Mutating a minibinder against a peptidoglycan binding-like domain

The target is a peptidoglycan binding-like domain-containing protein from Streptomycetaceae.

Target sequence: MTKQPPATVTTTRVAPPENPVPRGPANSCNYTSSRPTIRRGSSGAAVQQAQCYLNLSMTGVSMPEDGDFGPVTEAATRRFQRCAGITVDGLIGPQTWSYLIYWADSSTYLC

Starting binder: QNKMSPEELEEYYKQNPVMREFAELRRRLTAKGDHENTVELLAAEDEKEMQEAIARIKARLAAQ

A model of the two together, with the target as the first chain:
């Protein structure tokens, strides 16, 4: 004899409070909404965005968000990819962007 | 923002002391701008490699 599973909740958009608490790290990472593929040698606002997400997704990470995809940013990207269980190539393409956004907004750290 | 509270993070570090050492060393390396040691630390693939990297890097820093 099994208990009825919980009812499916229909999500209704609730108006935010007048002074909303900022949504997690993704809300504080406001350099760009662009999601180009970036890699070692890339520069600009998208690199700053990825650095911000990387800093928020992993414990003890606080690299400068300087917009230069250097060796530290590449190593942090590879660590993120290993912990997330996705291809470890140091490239931030569509899959890695999706995981970065998810983990930066999560209540817990990936690793 | 729903990251771990300070109390939850402290409990996590009590249960995962290698991660406390990792985080402390990472902050120290960032403050120094030490890219080579930071890259080595981030490259560790498991706890054993991480402990070994932490020990090597700490020894290098102590010799400076």
């Amino acid at each position: 004899m099994t208990k009825q599973p919980p009812a499916t909740v229909t999500t209704t958009r609730v108006a935010p409070p007048e002074n909303p608490v900022p949504r997690g790290p993704a809300n504080s990472c406001n350099y760009t909404s662009s999601r180009p593929t970036i890699r070692r040698g890339s520069s600009g606002a998208a690199v700053q965005q990825a650095q911000c997400y990387l800093n928020l997704s992993m414990t003890g990470v606080s690299m400068p968000e300087d917009g230069d995809f250097g060796p530290v940013t590449e190593a942090a990207t590879r660590r993120f990819q290993r912990c997330a269980g996705i291809t470890v190539d140091g490239l931030i393409g569509p899959q890695t962007w999706s995981y970065l956004i998810y983990w930066a907004d999560s209540s817990t750290y990936l690793c | 923002q729903n990251k771990m509270s300070p109390e939850e993070l402290e409990e996590y570090y009590k249960q995962n002391p290698v991660m406390r050492e990792f985080a402390e060393l990472r902050r120290r390396l960032t403050a120094k701008g030490d890219h080579e040691n930071t890259v080595e630390l981030l490259a560790a693939e498991d706890e054993k490699e991480m402990q070994e990297a932490i020990a090597r890097i700490k020894a290098r820093l102590a010799a400076q």

Nothing here was measured at the bench: all structures and effects on binding are model predictions.

The first mutant, Thr38Gly, is computed to be strongly unfavorable relative to the starting binder, our initial template. Thr38, in the binder's third helix, rests against the target's Val72, and with glycine there the model finds no reliable way to dock the binder. Glycine removes the side chain and tends to loosen helices, so either loss could be responsible.

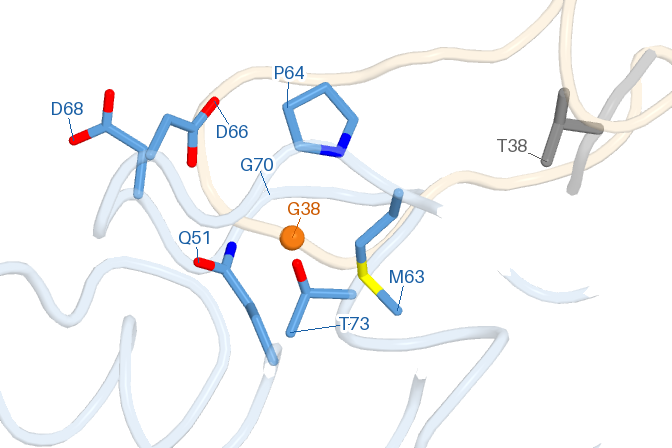
Thr38Gly laid onto the template's pose near target Met63, Pro64 and Thr73, with the old side chain gray, the new residue orange and target residues blue. Only one of the repeated predictions is pictured each time, with dashes for its possible hydrogen bonds; the text follows the consensus of the predictions, so the two can differ.

Leu42Ile, one turn along the same helix, is also computed to be highly unfavorable. Leu42 lies against the target's Ala75 and Ala76, and its backbone hydrogen-bonds to target Arg82. The mutant has no trustworthy placement. Isoleucine is just as hydrophobic but branches nearer the backbone, which may fit poorly against these small helical residues.

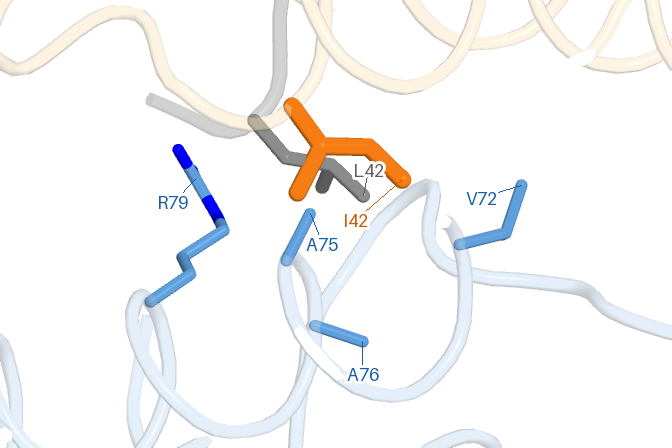
Leu42Ile with target Val72, Ala75, Ala76 and Arg79.

For Leu42Glu, the computed effect is again very unfavorable, and the docking is uncertain. Although the target has arginines nearby, the leucine side chain covers two alanines. A carboxylate there would probably give up water without finding adequate polar partners.

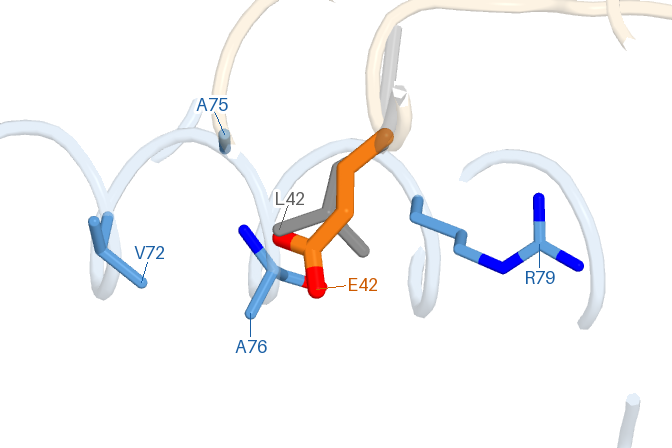
Leu42Glu laid onto the template's pose, with target Val72, Ala75, Ala76 and Arg79.

Met19Trp, in the binder's second helix, is computed to be sharply unfavorable. Methionine only grazes the target's Thr59, Arg79 and Cys111. Tryptophan presses against Thr59 and Cys111, but the binder shifts, and its Ala44 gains a backbone hydrogen bond to Arg79. The rigid ring may be accommodated only at the expense of the overall fit.

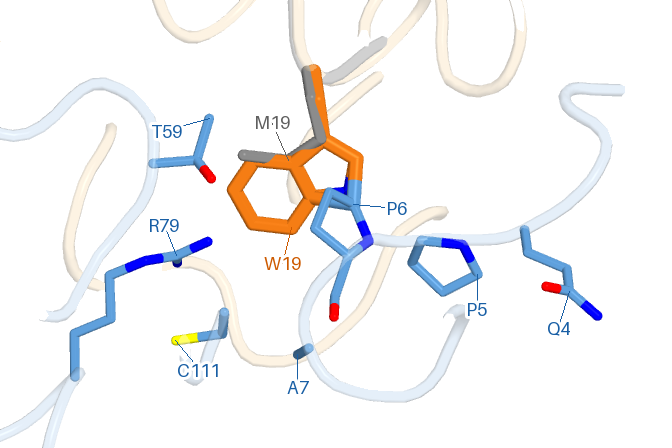
Met19Trp with the old binder laid onto the new pose, showing target residues including Thr59, Arg79 and Cys111.

A large unfavorable effect is computed for Phe22Arg. In the template, this second-helix phenylalanine leans on the target's Arg79, while the mutant cannot be placed with confidence. An aromatic ring is a good neighbor for arginine, whereas a second positive charge would likely be repelled.

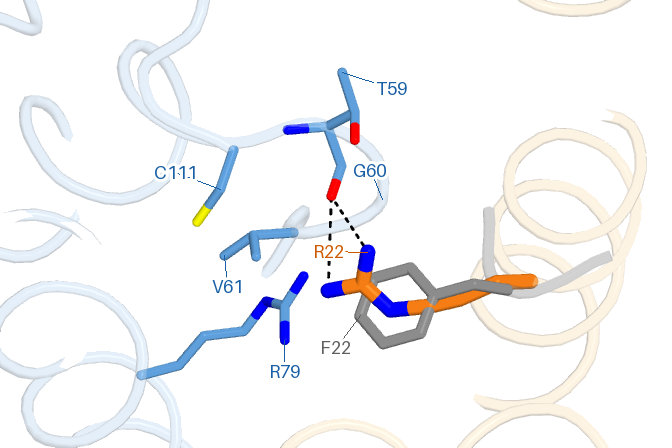
Phe22Arg with target Thr59, Gly60, Val61, Arg79 and Cys111.

Thr30Val is computed to be favorable. Threonine, further along the second helix, makes only glancing contact with Ser62 and Pro64 in a target loop; valine settles against Pro64. The mutation swaps a hydroxyl for a methyl with little change in shape, which plausibly suits proline's nonpolar ring. This mutant becomes the template.

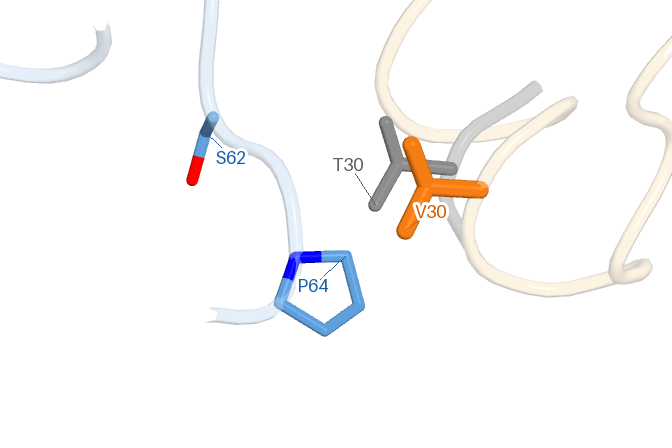
Thr30Val with target Ser62 and Pro64.

Ala44Glu, in the loop after the binder's third helix, is computed to be very unfavorable. In the new template, Ala44 hydrogen-bonds through its backbone to target Arg79, and with glutamate no dependable complex emerges. An acid near an arginine might seem attractive, and the contacts do not explain this result.

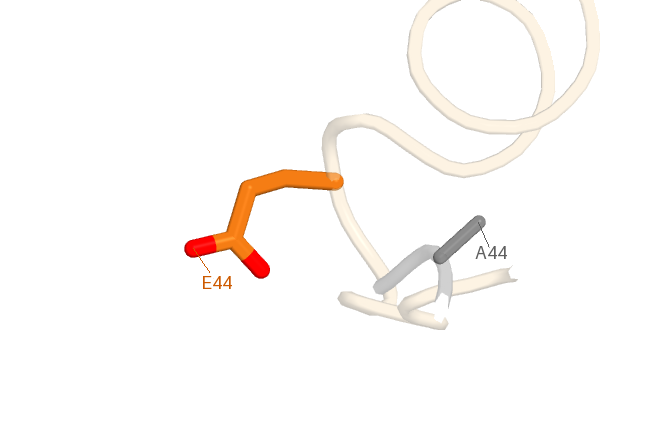
Ala44Glu laid onto the template's pose, with no target residue close enough to draw.

With Met19Gln, the computed outcome is strongly unfavorable. Met19 now sits against the target's Thr59, but glutamine merely brushes Cys111. The binder's Phe22 also loses contact with target Gly60, although binder Arg26 gains contact with Gly60 and Val61 and a hydrogen bond to the Gly60 backbone. Together with the tryptophan mutant, this suggests that position 19 needs a side chain both flexible and nonpolar.

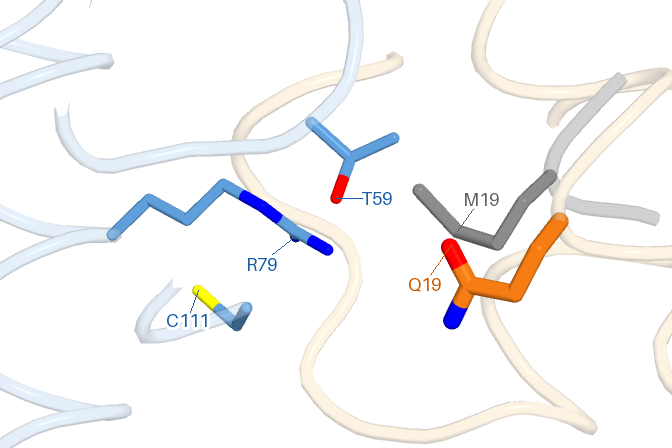
Met19Gln with target Thr59, Arg79 and Cys111.

Arg26Phe is computed to be favorable. In the template, this second-helix arginine only skims the target's Gly60 to Met63 and Val72. Phenylalanine lies against Val61, Ser62 and Met63, and the binder's Phe22 now reaches Val61 too. Better nonpolar coverage of this loop apparently outweighs what binder Lys3 loses: contacts with target Pro25 and Ser106 and a hydrogen bond to the Ala104 backbone. The template now carries both Val30 and Phe26.

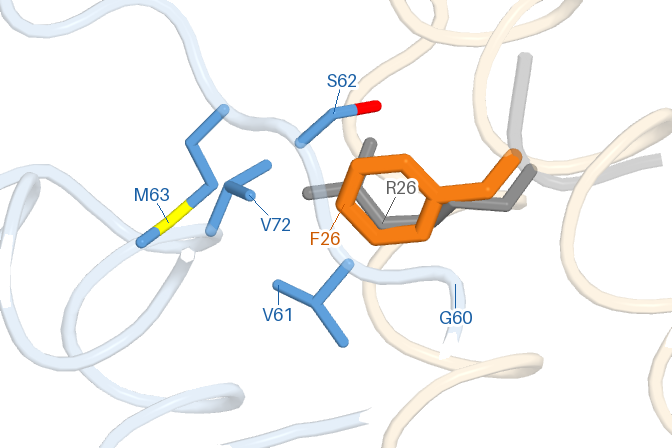
Arg26Phe with target Gly60, Val61, Ser62, Met63 and Val72.

Ala44Gln is computed to be about neutral, so the template stays. The backbone hydrogen bond to target Arg79 disappears, leaving glutamine in faint contact with Arg79 and Arg82. That bond therefore seems dispensable. The contrast with glutamate hints that charge was the trouble, though the two were tested on different templates.

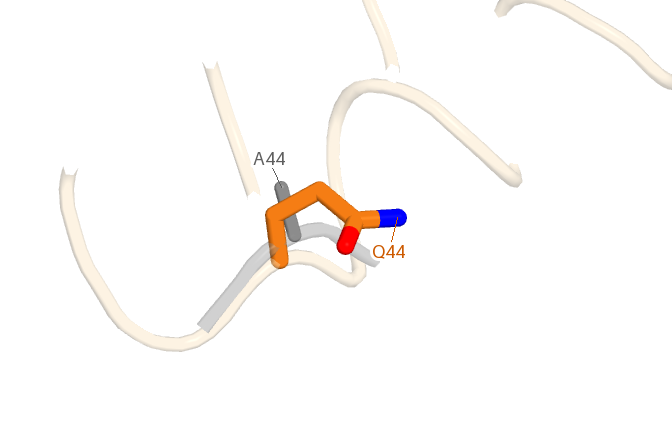
Ala44Gln, with no target residue near enough to be shown.

Little change is computed for Leu42Phe, which is not kept. The ring retains leucine's contacts with target Ala75 and Ala76 and extends to Val61 and Arg79, while binder Lys3 gains contact with target Thr108. The backbone hydrogen bond to Arg82 survives, but those from binder positions 42 and 44 to Arg79 are lost, as is the contact of Phe22 with target Gly60. Gains and losses may cancel. Position 42 seems to accept nonpolar side chains that branch away from the backbone.

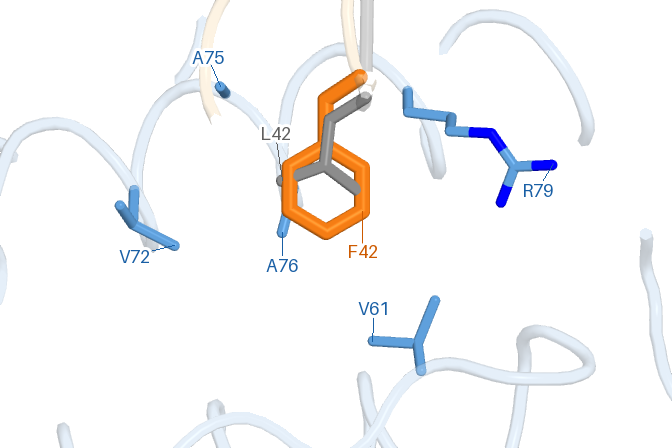
Leu42Phe with target Val61, Val72, Ala75, Ala76 and Arg79.

Asn2Ile, in the binder's N-terminal loop, is computed to be essentially neutral and is set aside. Asparagine hydrogen-bonds to the backbone of target Ala104 and Asp105. Isoleucine loses these bonds and only grazes Tyr109, while binder His35 picks up target Pro71. Such bonds may be worth little at a chain end, where water can replace them.

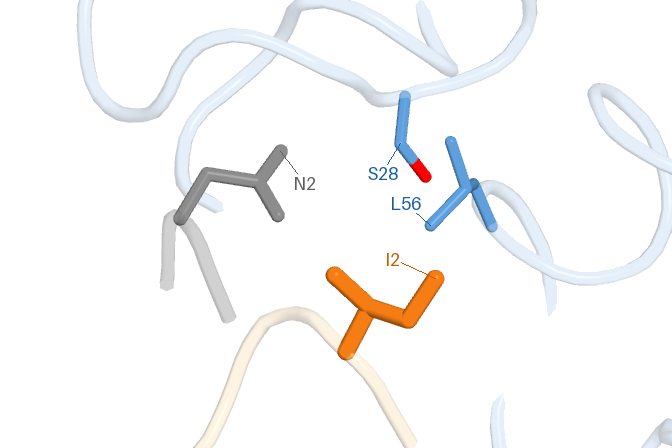
Asn2Ile with the old binder laid onto the new pose, showing target Ser28 and Leu56.

Ala23Gln makes no appreciable computed difference, leaving the template as it is. Alanine, in the second helix, scarcely reaches the target's Gly60, and glutamine rests against it. Glycine has no side chain, so the closer approach probably buries little surface.

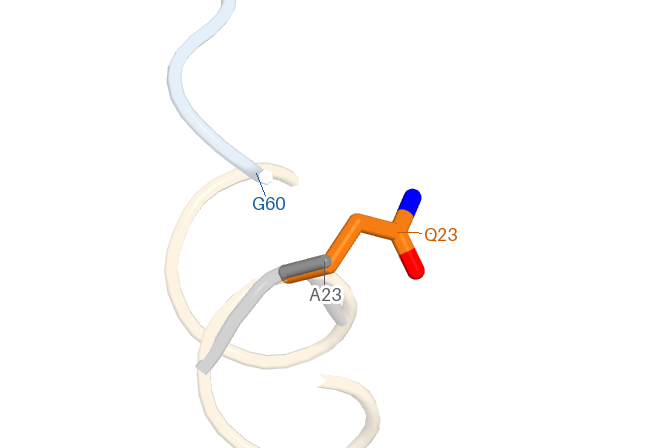
Ala23Gln with target Gly60.

Ala44Phe is computed to be roughly neutral and is not adopted. The backbone hydrogen bond to target Arg79 persists, and the ring finds no surface of its own on the target. Elsewhere, binder Gln1 meets target Asn27, His35 meets Pro71, and the backbone of Ala43 bonds to Arg82, all without clear predicted benefit. Bulk alone is evidently tolerated here.

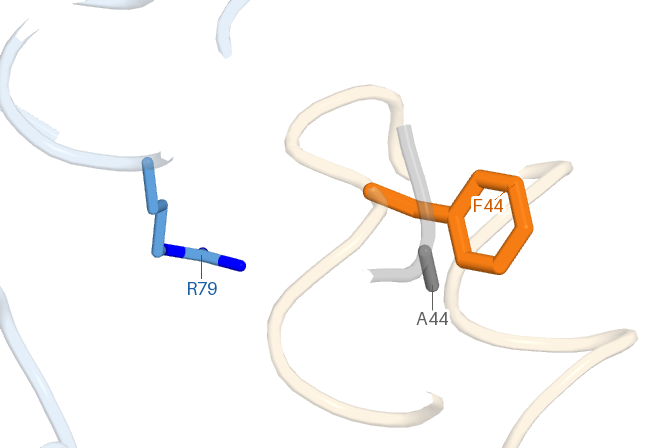
Ala44Phe with target Arg79.

The charge reversal Glu45Lys is computed to have little effect, and the template keeps glutamate. Both side chains lie against the target's Arg82 from the same binder loop. This contact presumably depends on their carbon chains more than on charge attraction.

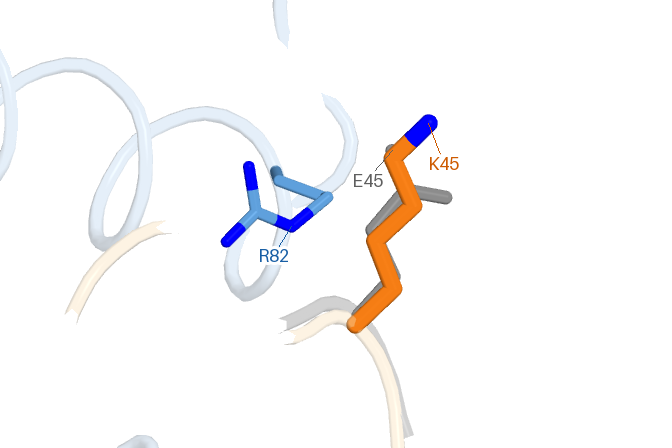
Glu45Lys with target Arg82.

For Ala23Tyr, the computed result is near neutral, and alanine stays. Like glutamine, tyrosine turns a faint contact with target Gly60 into a fuller one. Binder Lys3 regains target Pro25 and Ser106, and His35 reaches Pro71. Position 23 appears to have spare room but little to gain from filling it.

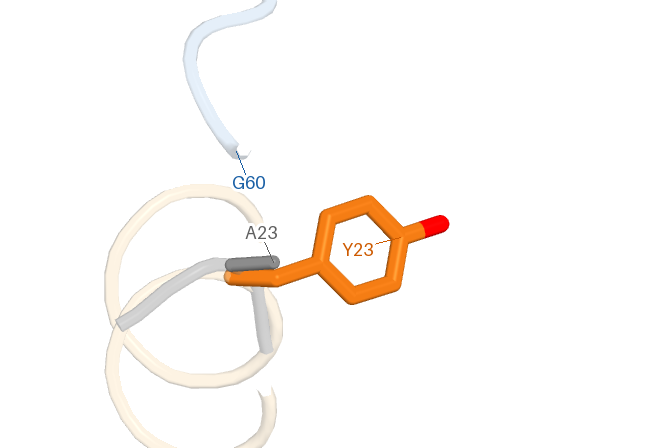
Ala23Tyr with target Gly60.

The best design overall carries Thr30Val and Arg26Phe. It is computed to be far more favorable than the starting binder, with a confidently predicted interface.

Final binder: QNKMSPEELEEYYKQNPVMREFAELFRRLVAKGDHENTVELLAAEDEKEMQEAIARIKARLAAQ

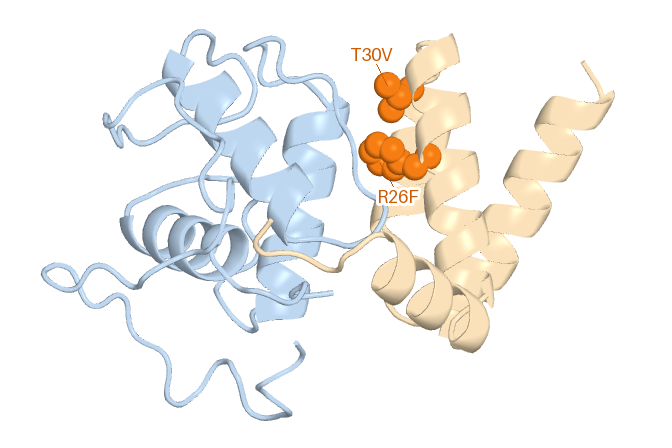
The final complex, with the target pale blue, the binder pale orange and the mutated side chains as orange spheres.

The predictions favor a binder that covers the target's loop from Thr59 to Pro64 with nonpolar side chains: flexible methionine at 19, aromatic rings at 22 and 26, and valine at 30. Against the target helix from Pro71 to Arg82, they favor keeping Thr38 on Val72 and leucine or phenylalanine at 42 over Ala75 and Ala76. Other modelled contacts were never tested by mutation: binder His35 and Val39 on that helix, Tyr12 and Tyr13 on target Thr59, and Lys3 and Met4 on Tyr109, with Lys3 also hydrogen-bonding to nearby target backbone.

The predictions argue against glycine at 38, isoleucine or glutamate at 42, arginine at 22, tryptophan or glutamine at 19, and glutamate at 44. Positions 2, 23 and 45 tolerate the mutations tried, as does 44 when uncharged. Extra contacts alone bring no reliable predicted gain; the computed improvements come from replacing a loosely engaged polar side chain with a nonpolar one that fits the target's loop.